# Tuning a minibinder against an ATP-binding cassette protein

The target was an ATP-binding cassette domain-containing protein from Myxococcota.

Target sequence: MSLAVNKGEVMFIIGTSGVGKSVTIKHLIGLLRIDGGEIWFDGQRVDTLPERKLAPLRKRIGMVFQSSTLFDSMTLAENVALPLRKHQKLSWSASLDEARKRLEQVYMGEYSERYPAELSDGMRKRAAIARTLALGPEVVLFDEPTTGLDPVSARRVDRLIRELAEKLGVTAIVVSHDPPSIFGVADRVAFLYKGVVHVVATPAELKASEDPVVQQFIGGKSSGPMETPGF

Starting minibinder: NSHGRKVVAVEVVEYNGQFVLLLVEYEDGKKAFYLADMDPDVEEFLREMESADEEEAVRLFEEYEEDFFVELEGYYEAWQRDQ

The predicted pose of the binder on its target:
């Protein structure tokens, strides 16, 4: 599997939800051995790097999981403070102060002292993004960031991802099968099919494609060349 | 090392795909929250804690503490006031 992502780019990775996407995320950070192909980060091939060169790279990469992974027993500020306390060795008090600033970056500053249960799924997602951003990553991997959100909330998360790339220079790699997100925020899309990168294209090129596999996915069809369980 | 205080009880309070939160009780009755990242070693800790009695839980925490856990100083007291 071969994939290259440019600095500051929003790259979407799409395909069937059951097989390739979680494995693709792990390959991007060198957690799994590559079965074939290459992985490139910022113009550098990373799939062949020795462990000593991968460890510094992993510190530059953040992850946003499909579930928010916020502790319900903690306020948003307390949740965002966790990596600051654990990894930057700030006191708990200093971590909370910094966490409040990070929540402002995702437009959640006024909710810093609220608990996750008081908030929508979309708001909890933005708080989880703030927690990931707290350590200043250069690359953020988003695992299905809009799945389970209502349409309005999903588009707000999309806009935030776009803003992180445009204003903060974050490289975003988004594993998704949400077509509005793909066509709304992606710079490029990597379509996975049968364990390989089938095509890498802009959203416009993907829409105009006459490739039957691409058209089945875009059209939401359960029949065609692509095998999809439960369709 | 729990700052030189003897730990007498450890409870897994909450965890998710990213973090694990423990409540630790010391012999003087004071309590503190501890935090770890979720990783394969901490997953093993959680698995062992599922079947651990009180004494085994303390030994497990003491084994993992230095490398994986950090105290959230002052948080237990703040949390207690909010209850």
């Amino acid at each position: 599997m071969s994939l290259a992502v440019n600095k500051g780019e929003v790259m979407f990775i799409i395909g069937t939800s059951g097989v390739g996407k979680s494995v693709t995320i792990k390959h991007l950070i060198g957690l799994l051995r590559i079965d074939g192909g290459e992985i490139w980060f910022d113009g550098q091939r990373v799939d062949t790097l020795p462990e000593r060169k991968l460890a510094p790279l992993r510190k530059r990469i953040g992850m946003v999981f499909q579930s928010s992974t916020l502790f319900d027993s903690m306020t948003l500020a307390e949740n965002v403070a966790l990596p600051l306390r654990k990894h930057q060795k700030l006191s708990w008090s200093a971590s909370l102060d910094e966490a409040r600033k990070r929540l402002e970056q995702v437009y959640m500053g006024e909710y810093s002292e609220r608990y996750p249960a008081e908030l929508s799924d979309g708001m909890r997602k933005r708080a989880a993004i703030a927690r990931t951003l707290a350590l200043g990553p250069e690359v953020v991997l988003f695992d299905e960031p809009t799945t389970g959100l209502d349409p309005v909330s999903a588009r707000r998360v999309d806009r935030l991802i776009r803003e992180l790339a445009e204003k903060l220079g974050v490289t975003a790699i988004v594993v998704s099968h949400d077509p509005p997100s793909i066509f709304g925020v992606a710079d490029r899309v990597a379509f996975l099919y049968k364990g390989v990168v089938h095509v890498v294209a802009t959203p416009a090129e993907l829409k105009a494609s006459e490739d039957p596999v691409v058209q089945q996915f875009i059209g939401g069809k359960s029949s065609g060349p692509m095998e999809t369980p439960g369709f | 090392n729990s700052h030189g205080r003897k730990v007498v009880a450890v409870e897994v309070v909450e965890y998710n795909g990213q973090f694990v939160l423990l409540l630790v009780e010391y012999e003087d009755g004071k309590k503190a929250f501890y935090l770890a990242d979720m990783d394969p070693d901490v997953e093993e800790f959680l698995r062992e804690m599922e079947s651990a009695d009180e004494e085994e839980a303390v030994r497990l925490f003491e084994e993992y503490e230095e490398d994986f856990f950090v105290e959230l100083e002052g948080y237990y007291e703040a949390w207690q006031r909010d209850q």

Every structure and binding outcome here was computed, not measured.

## Strand 3 and the loops

The first variant carried A36M, and computed binding went down sharply. On the binder's third strand, A36 had only grazed target K86, and with methionine the binder could not be placed reliably. There may be too little room here for a long side chain.

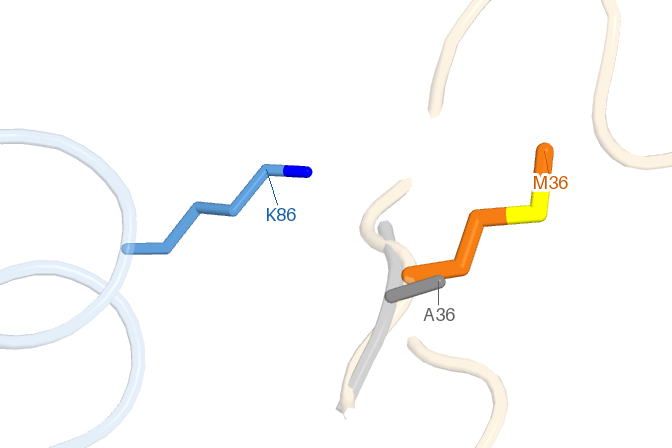
Binder mutation A36M beside target K86, with the old side chain gray, the new one orange and target residues blue. Throughout, dashed lines are the polar contacts of just the one model drawn; the text follows the consensus of the predictions, so the two can differ.

Together, N16Y and E71D were predicted to be harmful. Both sit in binder loops: N16 had rested against target T69 and hydrogen-bonded to its backbone, while the backbone of E71 had bonded to target R85. No dependable complex emerged. Tyrosine may be unable to copy asparagine's compact polar contact, but neither mutation was tested alone.

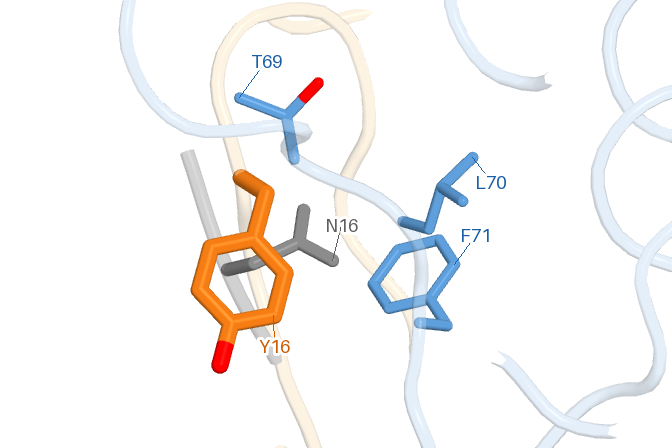
Binder mutation N16Y with target T69, L70 and F71.

E73G was expected to enhance affinity, and it became the running best. This loop position gave up a salt bridge with target R85, leaving glycine only brushing R85 and W92, while neighbouring binder L72 gained packing against target L82. Perhaps a more flexible backbone let the leucine settle in, outweighing the lost charge pair.

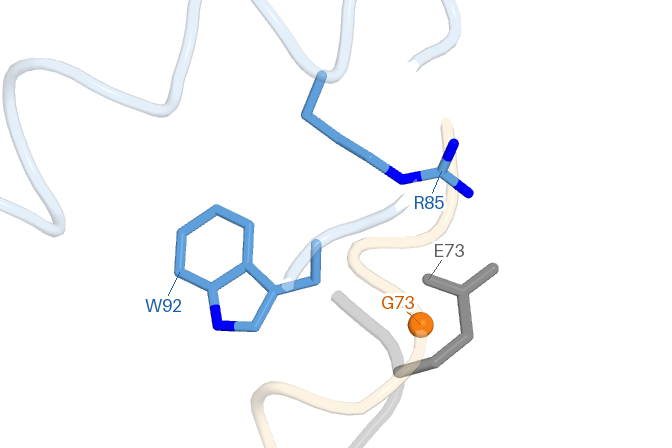
Binder mutation E73G with target R85 and W92.

## The strands and their surroundings

On that background, E14I was predicted to be very harmful. In strand 1, E14 had lain against target F71 and hydrogen-bonded to S73 and the backbone of D72. Isoleucine removed a negative charge close to the target's acidic D72, yet the model found no convincing fit. The hydrogen bonds, which an isoleucine side chain cannot make, probably mattered more than the repulsion.

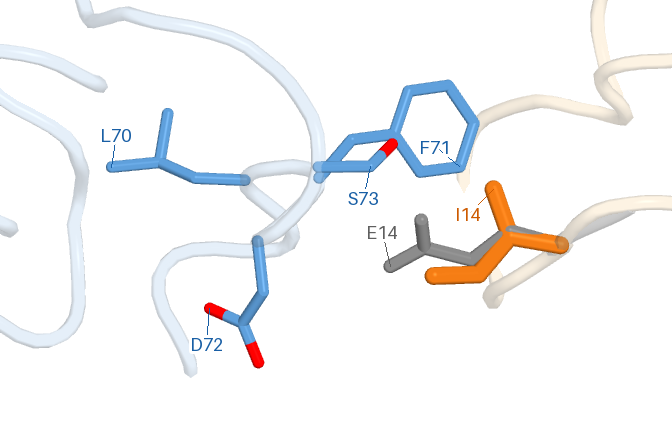
Binder mutation E14I laid onto the earlier design's pose, with target F71, D72 and S73.

Computed binding fell steeply with G17S and D37Y. Binder G17, in a loop, had hardly met target T69, whereas D37 on strand 3 had formed a salt bridge with target K86 and a hydrogen bond with H87. The variant's placement was uncertain. Losing an acid suited to those partners is a plausible cause, though the serine may have contributed.

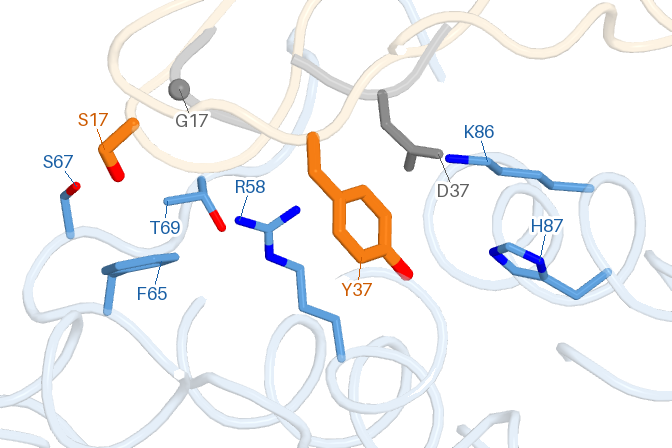
Binder mutations D37Y and G17S, with target residues including F65, T69, K86 and H87.

The pair E14F and L21F was expected to reduce affinity greatly. Binder L21, on strand 2, had nestled against the hydrophobic target residues F71 and M74, with E14 also leaning on F71. No trustworthy arrangement was predicted. The added rings may have crowded that patch, and phenylalanine could not supply the glutamate's hydrogen bonds.

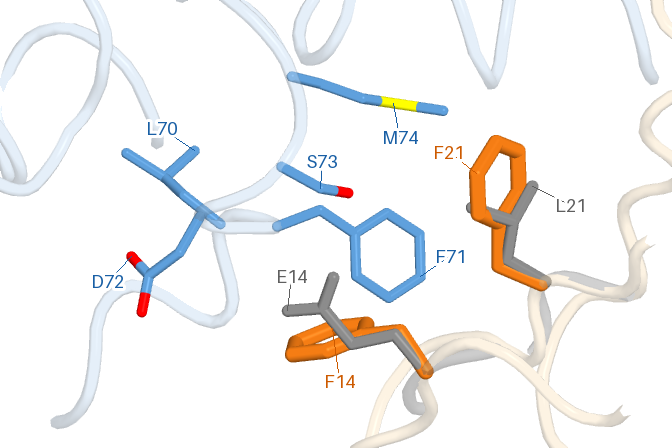
Binder mutations E14F and L21F overlaid on the earlier design's pose, with target F71, D72, S73 and M74.

With F68W and V70Q, computed binding dropped a long way. Binder F68 in helix 2 had only skimmed target K86, while loop residue V70 had packed against it. The model could not settle on a complex. Lysine's long hydrocarbon stem may suit valine better than polar glutamine, although tryptophan's bulk could also be responsible.

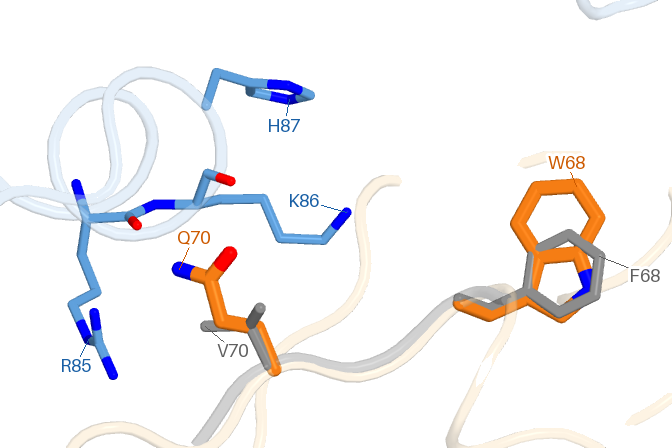
Binder mutations V70Q and F68W laid onto the earlier design's pose, with target R85, K86 and H87.

L35Y and A36S, adjacent on strand 3, were predicted to be strongly harmful. Tyrosine kept leucine's packing against target L82 and K86, serine added a hydrogen bond to K86, and binder L72 picked up contact with target W92. These contacts do not explain the drop, a reminder that a busier interface need not fare better.

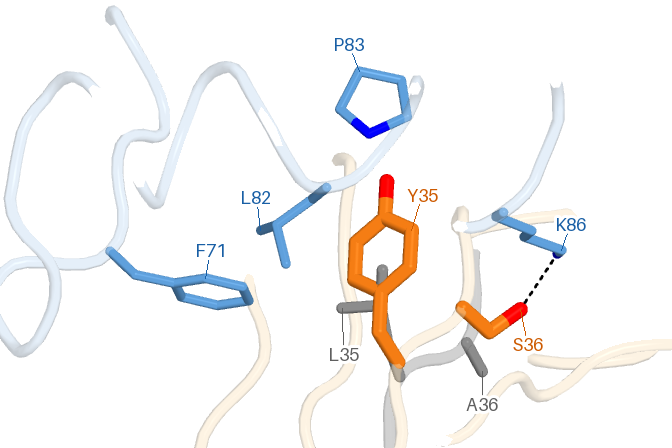
Binder mutations L35Y and A36S with target F71, L82, P83 and K86.

## Around target F65 and F71

G17L was predicted to be harmless but no real help, so it was not carried forward. Where glycine had grazed target T69, leucine reached over to target F65. This loop position evidently had room for a larger residue, which hints that D37Y was the more damaging part of the earlier pair with G17S.

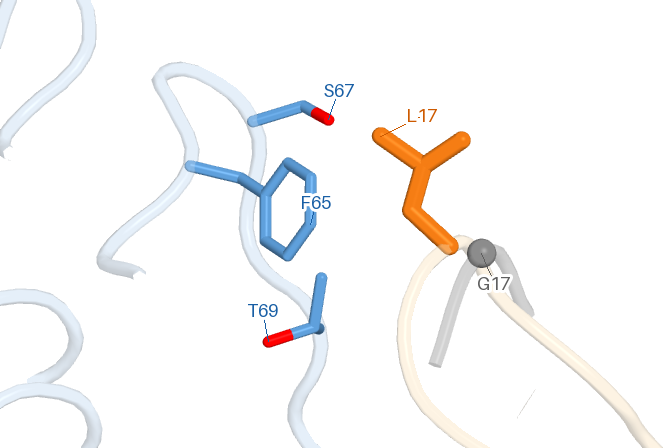
Binder mutation G17L with target F65, S67 and T69.

Computed binding went down with Y15T and F68R. Before and after, position 15 on strand 1 made only glancing contact with target F71, as did position 68 with target K86. Binder N16 even gained packing against F71, so the contacts offer no clear explanation. The lost aromatic rings might have supported the binder's own fold.

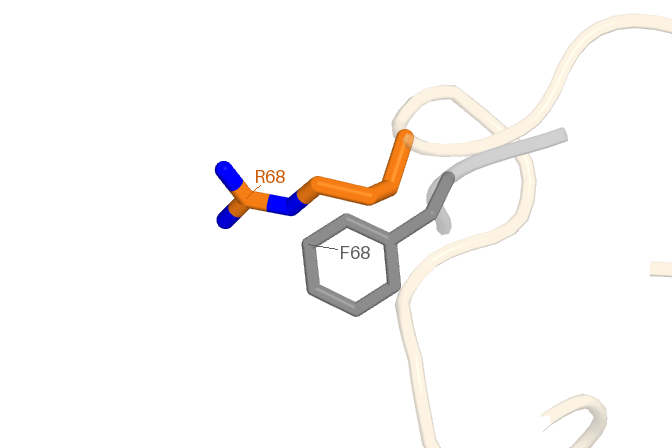
Binder mutation F68R, with no target residue near enough to be drawn.

Combining F19Y with V70Q was expected to reduce affinity substantially. On strand 2, F19 had pressed against target F71 and R131, while binder V70 had met target K86. The variant had no reliable bound position. Tyrosine's hydroxyl may be costly to bury, but V70Q also featured in an earlier steep loss, so the blame cannot be assigned.

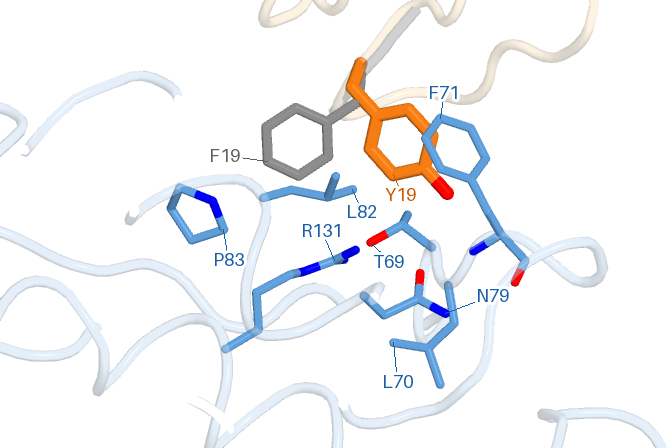
Binder mutation F19Y overlaid on the earlier design's pose, with target residues including F71, L82, P83 and R131.

F19L alone was predicted to be harmful. Leucine held on to target F71 but no longer reached R131. Contacts shifted elsewhere too: binder D37 lost its hydrogen bond to target H87, and binder L72 left target L82. The backbone bond to target R85 passed from binder E71 to G73, while binder E14 gained a bond to the target's S73 backbone and binder L35 met target F71. Phenylalanine's broad ring seems to help seat the whole interface.

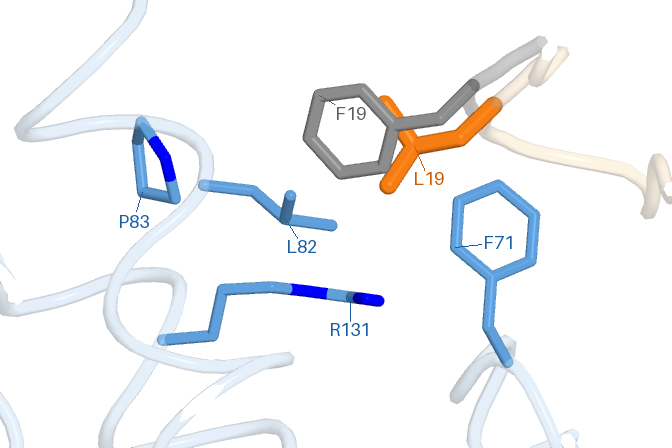
Binder mutation F19L with target F71, L82, P83 and R131.

## Along the target's helical face

L35V with A36G sent computed binding up, and both joined E73G in the running best. Valine still packed against target L82, though not K86 in this model, and glycine grazed K86 as alanine had. Binder N16, F19 and D37 gained packing against target F71, P83 and H87, respectively. Binder E14 lost both its hydrogen bond to the backbone of target D72 and its closeness to that like charge.

A slimmer strand 3 may have let the surfaces fit more closely, consistent with the losses seen with larger residues at these positions. Neither mutation can take the credit alone.

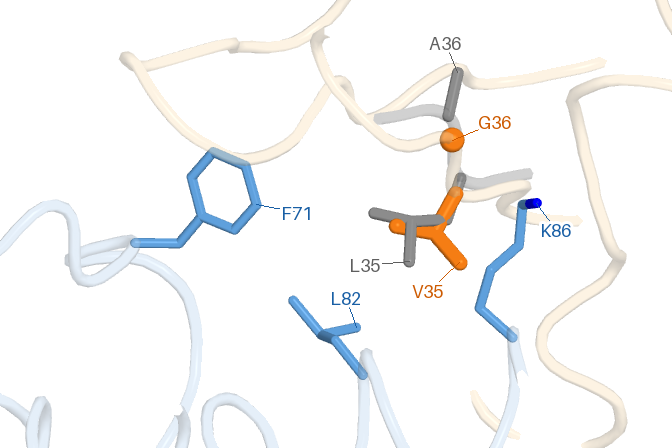
Binder mutations L35V and A36G with target F71, L82 and K86.

D82R was predicted to be helpful and was added to the running best. In the binder's third helix, aspartate had scarcely reached target Y115. Arginine packed against and hydrogen-bonded to that tyrosine, bonded to the backbone of target S73 and formed a salt bridge with target E78. Its length and positive charge apparently suited this polar, acidic spot, although binder D37 lost its packing against target H87.

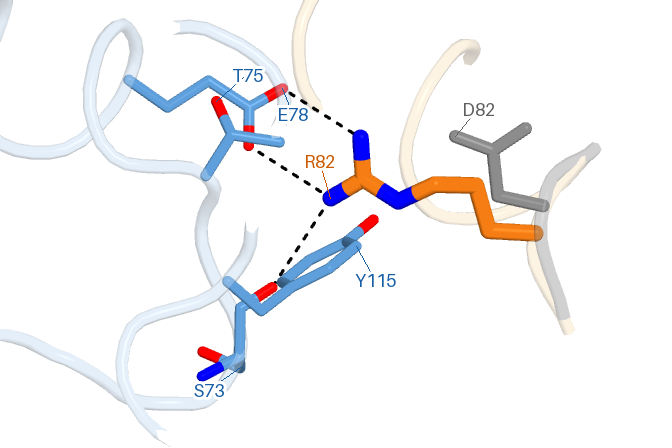
Binder mutation D82R with target S73, T75, E78 and Y115.

L72Q was expected to reduce affinity sharply, and it was not kept. The loop leucine had lain against target L82, R85 and W92, whereas glutamine retained only R85. Binder F19 also lost target L82 and P83, and binder N16 lost target F71. Binder D37 gained packing against target K86, but E14 again sat near the target's acidic D72. A polar amide was probably a poor match for this hydrophobic patch, with effects that spread across the interface.

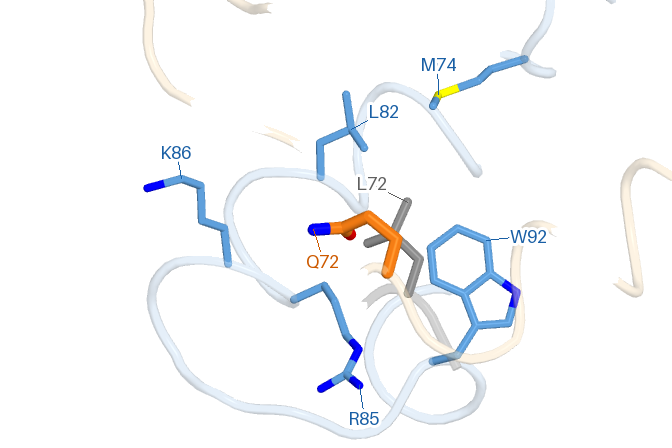
Binder mutation L72Q with target residues including L82, R85 and W92.

## What this target wants from a binder

The best design overall combined L35V, A36G, E73G and D82R. Its computed binding was far better than that of the start, and its interface was modelled with confidence.

Final sequence: NSHGRKVVAVEVVEYNGQFVLLLVEYEDGKKAFYVGDMDPDVEEFLREMESADEEEAVRLFEEYEEDFFVELGGYYEAWQRRQ

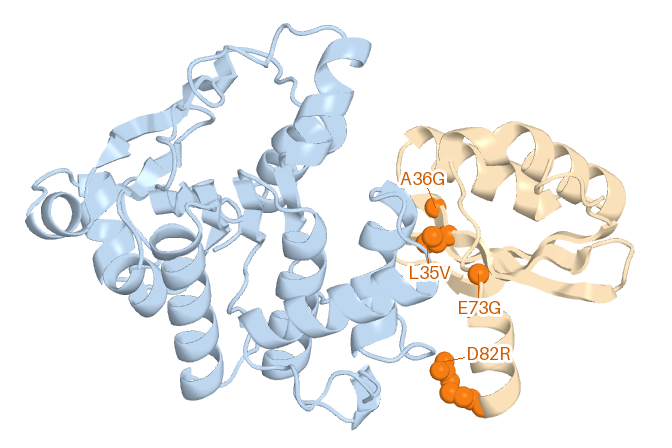
The whole final complex, with the target pale blue, the binder pale orange and side chains that differ from the start as orange spheres.

The predictions favored a hydrophobic centre. Binder F19 and L21 covered target F71, with F19 extending to L82, P83 and R131, and binder L72 lay against target L82, R85 and W92. Single mutations supported phenylalanine at 19 and leucine at 72. Binder V70 added packing against target R85 and K86, and the untested binder Y75 against target M74, E78 and W92.

Around that centre, the favored design had polar side chains with specific partners: E14 for target S73, N16 for target T69, the untested Q18 for target T69 and R131, and D37 for target K86 and H87. A long, positive arginine at binder position 82 reached target E78 and Y115. Elsewhere the predictions preferred small residues, with valine and glycine together at 35 and 36, and glycine at 73 even at the price of a salt bridge. Position 17 accepted either glycine or leucine.

The models argued against adding bulk along binder positions 35 to 37, putting a hydrophobic residue at 14, trading the ring at 19 for leucine, or placing a polar side chain at 72.